# Designing an antibody against a DNA ligase BRCT domain

The target is the BRCT domain of DNA ligase from Azobacteroides pseudotrichonymphae genomovar. CFP2.

Target sequence: FIDNKLAGKTFIISGIFRKYSRDKYKELIENNGGKNVSSLSAKTDFILSGVNMGPVKLIKAQRFGIKIISEDEFLKMIE

Starting antibody Fv, with heavy (HC) and light (LC) chains each numbered sequentially: VH: EVQLVESGGGLVQPGGSLRLSCAASGFTFGDYYIHWVRQAPGKGLEWVAKIYPEYGLAYYADSVKGRFTISADTSKNTAYLQMNSLRAEDTAVYYCSRGLRKKNYGTLAYWGQGTLVTVSS VL: DIQMTQSPSSLSASVGDRVTITCRASQDIYDFLAWYQQKPGKAPKLLIYSASTLQSGVPSRFSGSRSGTDFTLTISSLQPEDFATYYCQQGISLYSVTFGQGTKVEIK

Predicted structure:
Amino acid sequence: FIDNKLAGKTFIISGIFRKYSRDKYKELIENNGGKNVSSLSAKTDFILSGVNMGPVKLIKAQRFGIKIISEDEFLKMIE
Amino acid sequence: EVQLVESGGGLVQPGGSLRLSCAASGFTFGDYYIHWVRQAPGKGLEWVAKIYPEYGLAYYADSVKGRFTISADTSKNTAYLQMNSLRAEDTAVYYCSRGLRKKNYGTLAYWGQGTLVTVSS
Amino acid sequence: DIQMTQSPSSLSASVGDRVTITCRASQDIYDFLAWYQQKPGKAPKLLIYSASTLQSGVPSRFSGSRSGTDFTLTISSLQPEDFATYYCQQGISLYSVTFGQGTKVEIK
Repeated sequence: FIDNKLAGKTFIISGIFRKYSRDKYKELIENNGGKNVSSLSAKTDFILSGVNMGPVKLIKAQRFGIKIISEDEFLKMIE
Repeated sequence: EVQLVESGGGLVQPGGSLRLSCAASGFTFGDYYIHWVRQAPGKGLEWVAKIYPEYGLAYYADSVKGRFTISADTSKNTAYLQMNSLRAEDTAVYYCSRGLRKKNYGTLAYWGQGTLVTVSS
Repeated sequence: DIQMTQSPSSLSASVGDRVTITCRASQDIYDFLAWYQQKPGKAPKLLIYSASTLQSGVPSRFSGSRSGTDFTLTISSLQPEDFATYYCQQGISLYSVTFGQGTKVEIK
């Protein structure tokens, strides 16, 4: 049913993805106990980044210590 | 108090293997990147690998990719560097380091004392 | 891959001198640049992060600055304990960490 691999973790989805749609990634986050949020804040745990992620989000993530993860890294986190 | 203690260094022949350990204390182990950085005698610092322990996300310098494996055991608060197919140029002091804050990729705020690896026939 | 080019390789200076060390990144790294001090036989010590923020416990004679992809470490009045090797390091890459080759500051 719900896996707890991402329990308590919040994600922003940004950019263009190769393997799955953005909607599929939202589903994967939620099915593993995570939460997809719509705007970046200092409380955000991860940015799931496809290609073409905007520079504003990159700068904020690096300044606030928010972890940027690729599609492949994300899929490894939920294996 | 953040502490990092390396162990496992020693003398090994070319082509041999060695496993280094980094025992960590004083922080939430899984939430911080752990790095290995090496320094050959008389040379500068060379980053080797890093891991995000909670999810086992590992990254390597090109010079060691395919030969070295970084891993972590969160139940023991310990990171490891498995070094295979060792070469003379791998001779160095190996340091373990922790990122500045949770999830910080690459500012190395805390360092162990290092462990010497000598690869010689 | 992000290359960090540090200059000079070494310098000789006297106590009280103003010392500057420069580091150039091969691409924009914004302010994600750290400076480290290393004394012989010791682990490196973080001095400055985010290009210009002093780490706790670091004397105020150390400062860092950025102009585009050029970064400078300045020691305003060199002290006997400052004779060491200094490294810059980029901290922006998701995949790798890169150090400059180091600058040895020696007693004149």

All structures and binding outcomes here are computed, not measured.

## The light-chain loops

Step 1. LC L94 rests against target I68. Is LC L94M deleterious to binding?

Result: Yes, it is predicted to be deleterious, so the starting design remains the baseline. The variant cannot be placed reliably on the target. Flexible methionine may offer I68 a less defined surface than leucine does.

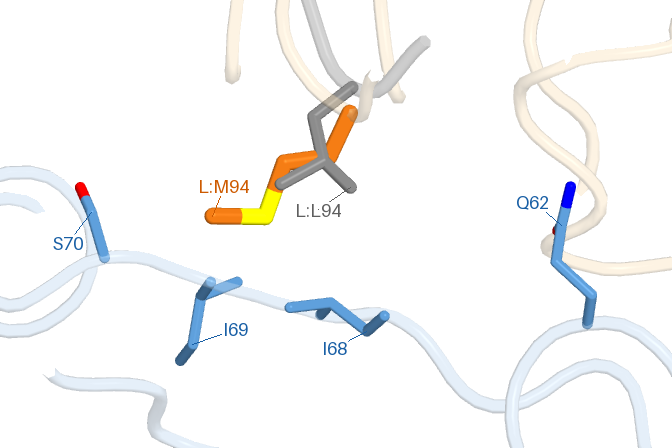
LC L94M beside target Q62, I68, I69 and S70, with the old side chain gray, the new one orange and target residues blue. The close-ups each come from a single predicted structure, whose polar contacts are dashed; some don't hold up in repeat predictions, and the text doesn't count them.

Step 2. LC Y30 leans on target I59. Does LC Y30M help or harm binding?

Result: It harms predicted binding and is dropped. The modelled arrangement is uncertain, but a broad ring may cover I59 better than a slim chain.

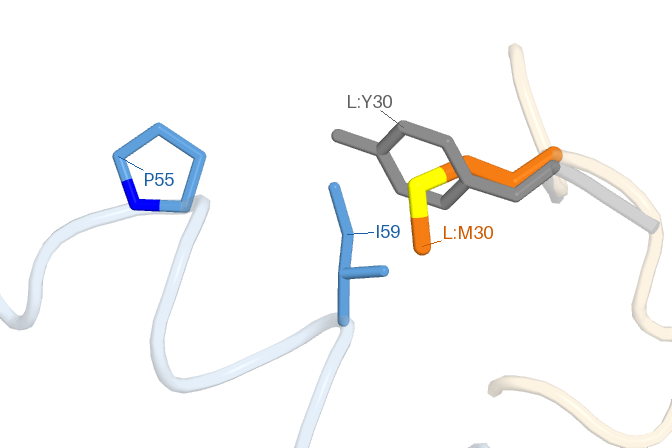
LC Y30M, overlaid on the baseline pose, near target P55 and I59.

## Around target K67 and I68

Step 3. HC Y52 lies against target K67, while LC Y95 grazes target S70. Would HC Y52F with LC Y95F compromise the binder's hold?

Result: Yes, the hold is expected to weaken, and neither swap is kept. No dependable complex emerges. Both rings lose a hydroxyl, and either loss could matter.

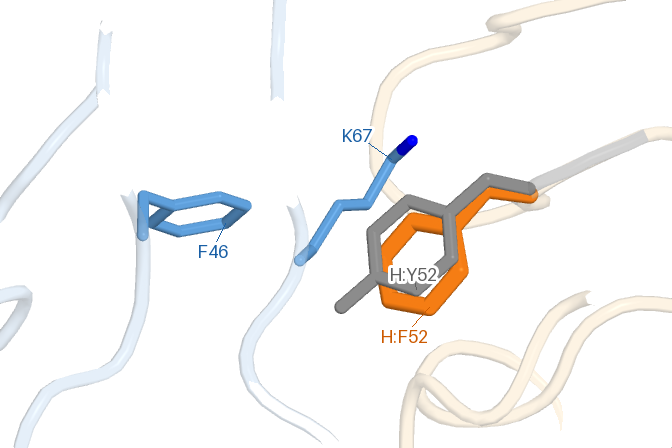
HC Y52F, overlaid on the baseline pose, near target F46 and K67.

Step 4. HC Y105 contacts target Q62 and I68. What is the expected outcome of HC Y105D, also paired with LC Y95F?

Result: Binding is predicted to be impaired, so the baseline stands. The new contacts are uncertain. Replacing a ring with a short acid may cost packing, though the LC swap could also be responsible.

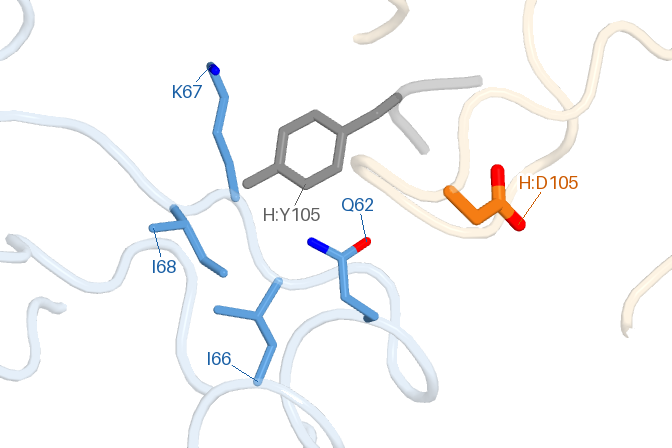
HC Y105D, overlaid on the baseline pose, near target Q62, I66, K67 and I68.

Step 5. HC Y59 hydrogen-bonds to target K67 and E73 and rests on the latter; HC G106 has no lasting contact. Is HC Y59R with HC G106Q deleterious?

Result: No, the predicted advantage is large, and both swaps enter the baseline. HC R59 forms a salt bridge with target E73 and hydrogen-bonds to the backbone of target I68. Nearby, HC Y55 gains target K9 and HC K103 shifts from target D45 toward T44 and G65, while HC Y33 loses its hydrogen bond to target K67. Charge pairing is a plausible cause, but HC Q106, still without a steady contact, might help by shaping its loop.

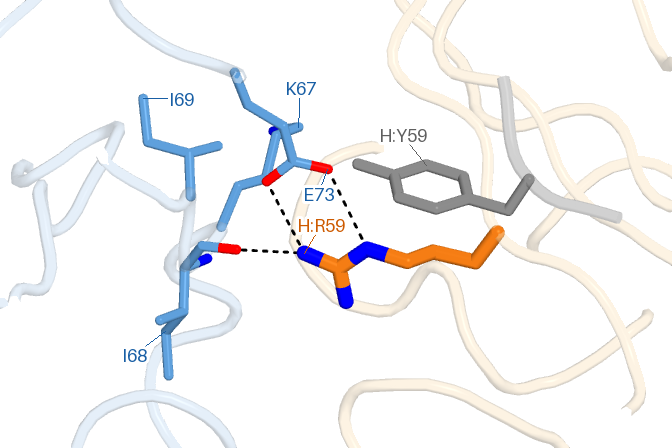
HC Y59R beside target K67, I68, I69 and E73.

## The target's helices and neighbouring loops

Step 6. LC Y30 covers target I59, and LC D31 forms a salt bridge with target R63. Does LC Y30M with LC D31V help or harm?

Result: It greatly harms predicted binding and is discarded. LC M30 only brushes target Q62, LC V31 has no stable partner, and other LC packing on target L58 and I59 disappears. Losing the salt bridge probably compounds the cost seen in step 2.

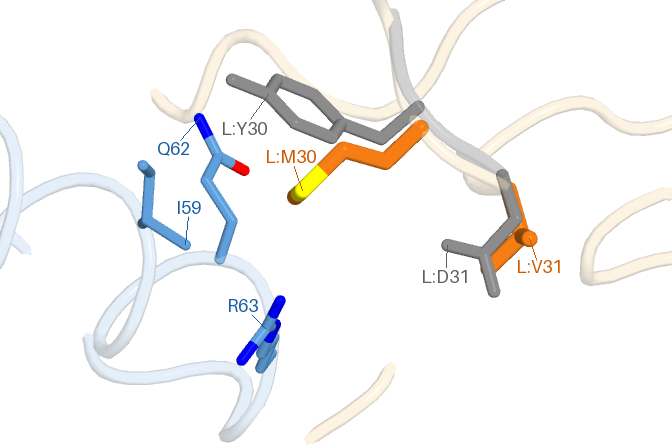
LC Y30M and LC D31V beside target I59, Q62 and R63.

Step 7. HC L57 sits against target E73 and M77. HC K103 touches target G65 and hydrogen-bonds to the backbone of target T44. Would HC L57F with HC K103L compromise the hold?

Result: Yes, severely in the prediction, so the baseline is unchanged. The binder's placement is unresolved. Leucine's side chain cannot supply lysine's hydrogen bond, and phenylalanine may fit differently, but their effects cannot be separated.

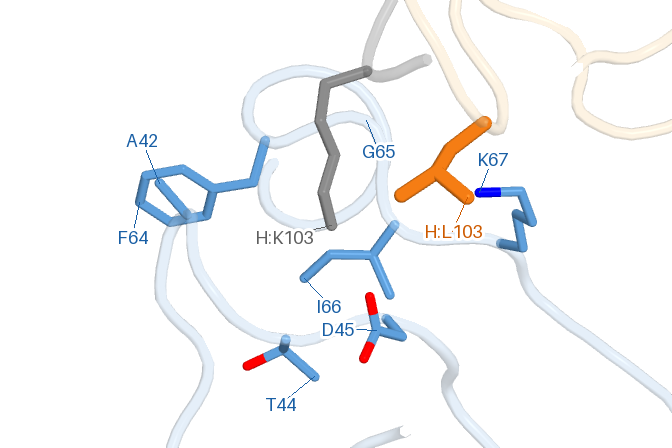
HC K103L, overlaid on the baseline pose, near target A42, T44, D45, F64, G65, I66 and K67.

Step 8. HC Y52 contacts target K67. HC Y55 nestles among target L6, K9, F46 and M77 and hydrogen-bonds to the backbone of target K5. What should we expect from HC Y52I with HC Y55D?

Result: Predicted binding is heavily impaired, and the pair is dropped. Without a trustworthy complex, we can only infer that losing both rings and putting charge beside nonpolar residues is costly.

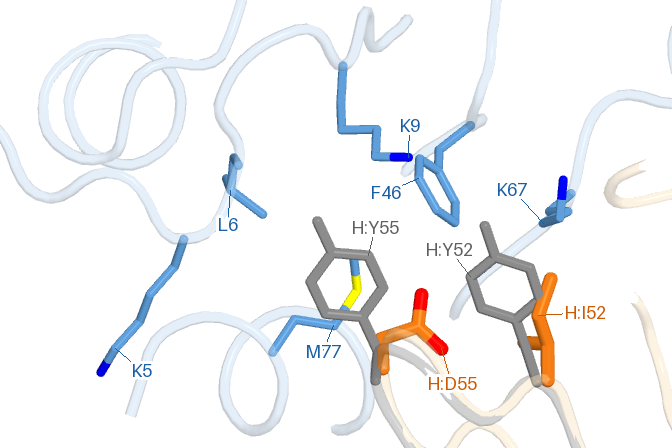
HC Y55D and HC Y52I, overlaid on the baseline pose, near target K5, L6, K9, F46, K67 and M77.

Step 9. LC F32 lies across target Q62 and R63. Is LC F32V deleterious?

Result: Yes, it is computed to be deleterious and is not kept. LC V32 makes no steady contact, and LC I92 and LC L94 trade packing on target I59 and L58 for Q62. Valine is probably too short to fill the ring's space.

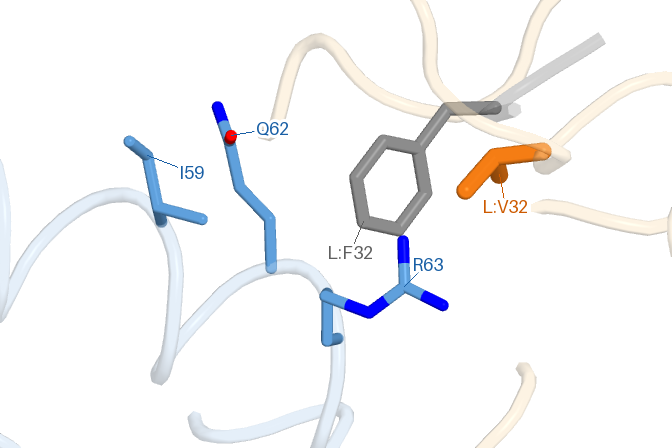
LC F32V beside target I59, Q62 and R63.

## The third loops and their neighbours

Step 10. HC R101 has no persistent target contact. Does HC R101S help or harm?

Result: Neither, really: predicted binding is about the same, and the baseline keeps arginine. Serine also finds no partner, and HC K103 loses its bond to target T44. The position appears to contribute little directly.

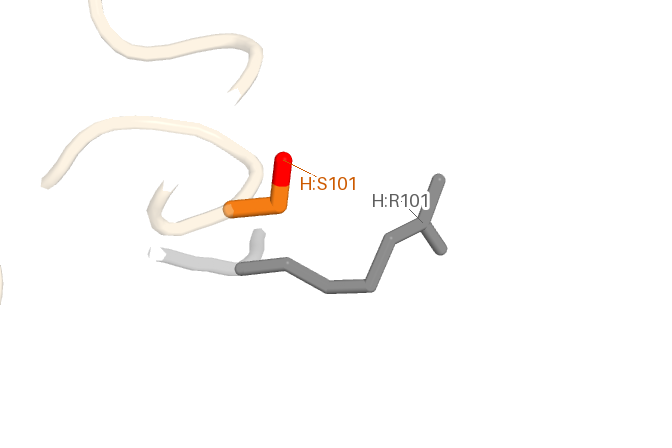
HC R101S, with no target residue close enough to draw.

Step 11. HC E54 forms a salt bridge with target K9. HC Y105 rests on target G65 and K67 and hydrogen-bonds to target Q62 and the I66 backbone. Would HC E54Q with HC Y105H compromise the hold?

Result: Unlikely; the modelled hold stays about the same, and the baseline is retained. HC Q54 only skims target K5 and K9, as HC H105 does target G65 and K67. The contacts do not explain why these losses cost so little.

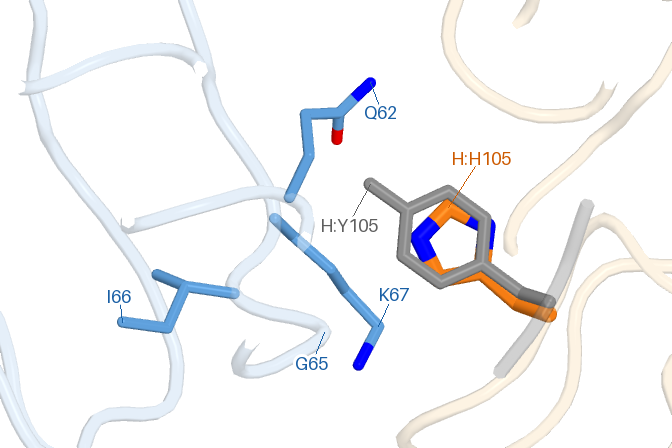
HC Y105H beside target Q62, G65, I66 and K67.

Step 12. LC L94 now touches target L58 and I68. What is the expected outcome of LC L94Y?

Result: Binding is predicted to improve, and the swap joins the baseline. Tyrosine lies against target K67 and I68 and hydrogen-bonds to the I68 backbone. A rigid ring with a polar tip seems to suit this exposed strand better than leucine or methionine.

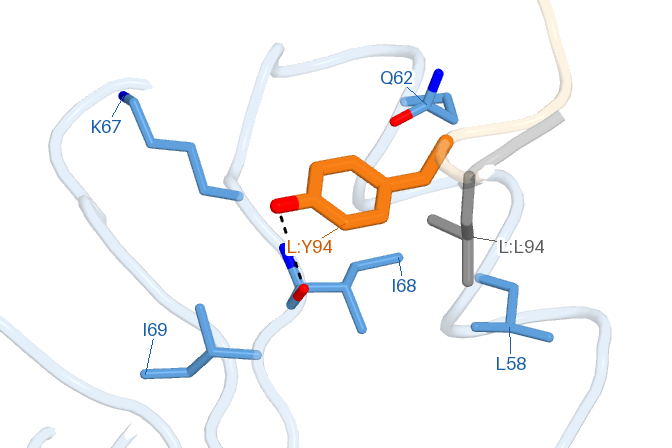
LC L94Y beside target L58, Q62, K67, I68 and I69.

## The second HC loop and the LC contacts

Step 13. HC E54 pairs with target K9, and HC L57 contacts target I69, E73 and M77. Is HC E54D with HC L57W deleterious?

Result: Yes, predicted binding weakens, so both are dropped. HC W57 adds contact with target F46 and a bond to the backbone of target E73. However, HC D54 no longer reaches K9, and HC Y55 loses target K5, L6 and K9. Tryptophan may crowd that tyrosine, or the shorter acid may let the loop drift.

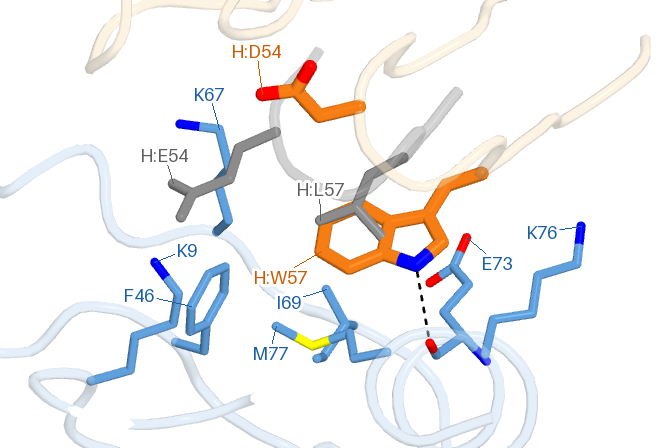
HC L57W and HC E54D beside target K9, F46, K67, I69, E73, K76 and M77.

Step 14. In the baseline, HC Y55 still contacts target L6, K9, F46, M77 and the K5 backbone. Does HC Y55E alone help or harm?

Result: It harms predicted binding greatly and is rejected. No reliable binding mode remains. Although target K9 is positive, this largely nonpolar patch probably needs a ring more than an opposite charge.

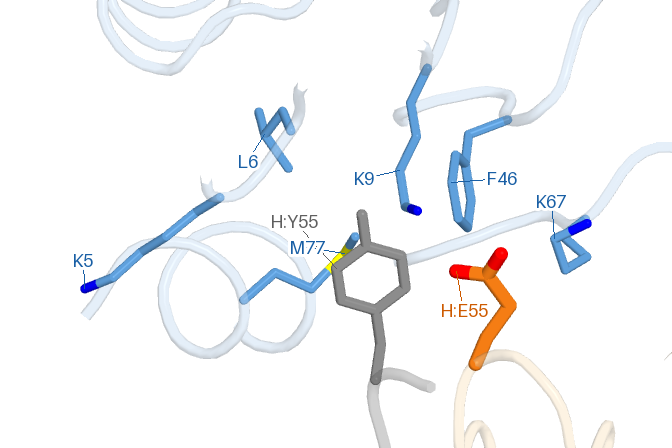
HC Y55E beside target K5, L6, K9, F46, K67 and M77.

Step 15. HC Y55 occupies that same patch, while LC I92 touches target I59 and bonds through its backbone to target Q62. Would HC Y55R with LC I92L compromise the hold?

Result: Yes, a much weaker hold is expected, and the baseline stays. The geometry is uncertain. Losing the tyrosine is the likelier cause given step 14, though the LC swap may contribute.

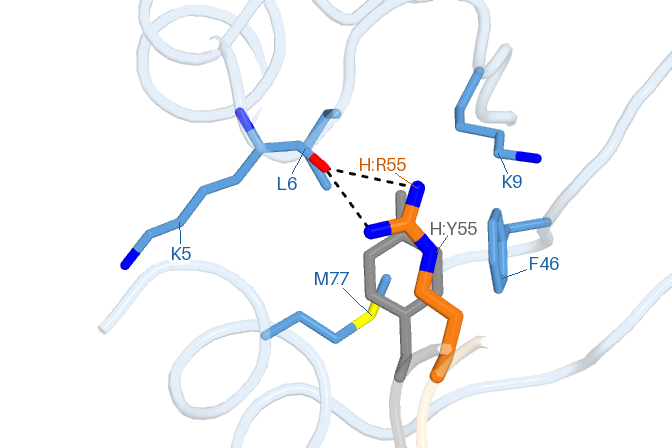
HC Y55R beside target K5, L6, K9, F46 and M77.

Step 16. HC Y52 rests on target K67, and LC I92 meets target I59 and Q62. How is HC Y52D with LC I92V expected to fare?

Result: Predicted binding falls far below the baseline, and neither is kept. The model gives no clear placement. Aspartate may be unable to replace a ring's packing along lysine, and valine may cover I59 less fully.

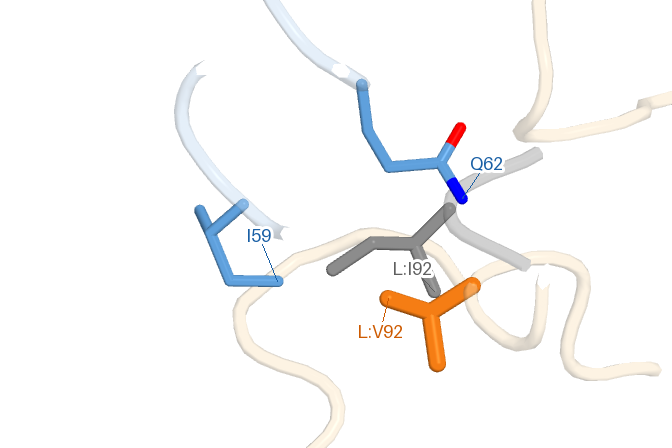
LC I92V beside target I59 and Q62.

Step 17. LC D31 pairs with target R63, while LC S93 just grazes target Q62. Is LC D31E with LC S93L deleterious?

Result: No, it is predicted to be advantageous and becomes the baseline. LC E31 preserves the salt bridge. LC L93 settles against target L58, I59 and I68, with its backbone bonding to target Q62. HC K102 and HC K103 gain hydrogen bonds to target K67 and A42 respectively, while HC Y105 loses target Q62 and G65. The added nonpolar packing probably helps, although neither swap is tested alone.

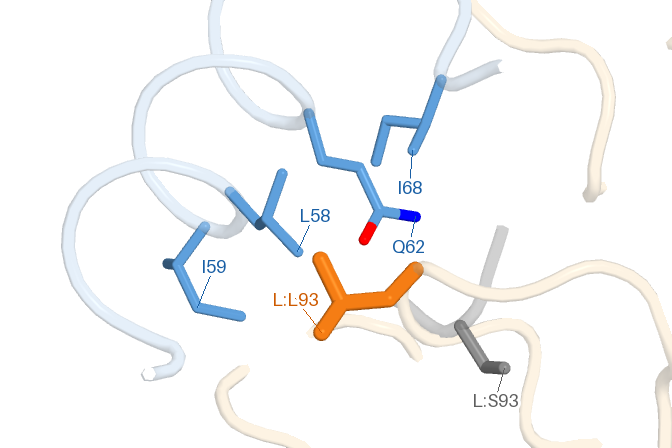
LC S93L beside target L58, I59, Q62 and I68.

Step 18. HC Y55 retains its contacts with target K5, L6, K9, F46 and M77. Does HC Y55K help or harm?

Result: It severely harms predicted binding and is discarded. The complex is too uncertain to read. With acids and bases both faring badly here, the patch seems to favor an uncharged ring.

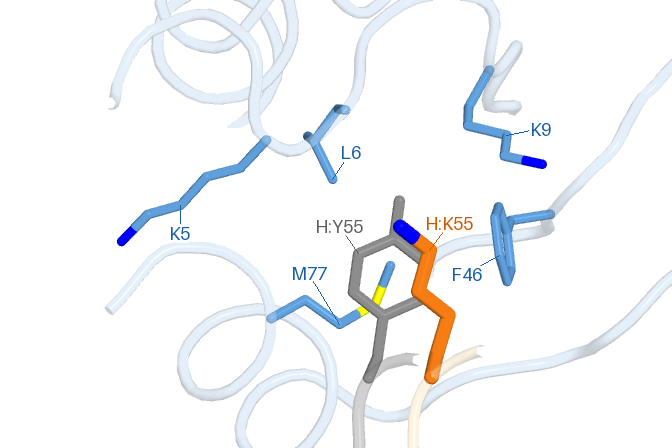
HC Y55K beside target K5, L6, K9, F46 and M77.

## The whole interface

The best design comes from step 17 and is predicted to bind far better than the start. It carries HC Y59R, HC G106Q, LC D31E, LC S93L and LC L94Y.

Final sequence: VH: EVQLVESGGGLVQPGGSLRLSCAASGFTFGDYYIHWVRQAPGKGLEWVAKIYPEYGLARYADSVKGRFTISADTSKNTAYLQMNSLRAEDTAVYYCSRGLRKKNYQTLAYWGQGTLVTVSS VL: DIQMTQSPSSLSASVGDRVTITCRASQDIYEFLAWYQQKPGKAPKLLIYSASTLQSGVPSRFSGSRSGTDFTLTISSLQPEDFATYYCQQGILYYSVTFGQGTKVEIK

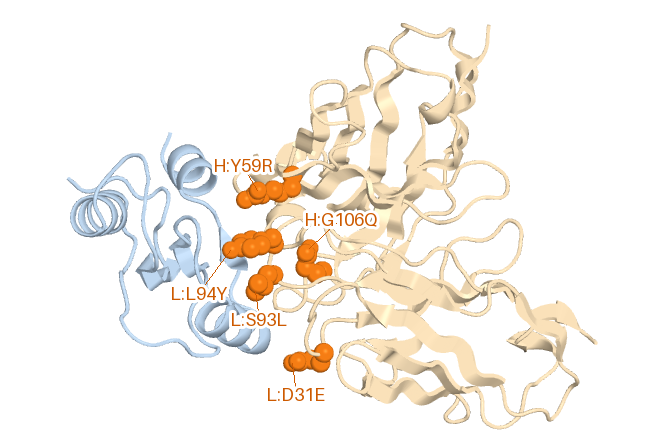
The final complex, with the target pale blue, the binder pale orange and side chains that differ from the start as orange spheres.

On the HC side, the predictions most clearly favor tyrosine at HC 55, covering target L6, F46 and M77 while bonding to the K5 backbone. Paired swaps also support tyrosine at HC 52 against target K67, leucine at HC 57 against target M77, and lysine at HC 103 near the backbone of target T44.

On the LC side, they favor rings at LC 30 and LC 32 beside target I59 and Q62, and probably leucine at LC 93 against target L58, I59 and I68. Tyrosine at LC 94 helps when introduced, although it is not among the final model's main contacts.

Charge appears to suit particular partners: arginine at HC 59 for target E73, and an acid at LC 31 for target R63. The salt bridge from HC E54 to target K9 seems more dispensable. The predictions argue against charging HC 55, replacing contact rings with small or flexible side chains, and adding bulk at a neighbour's expense.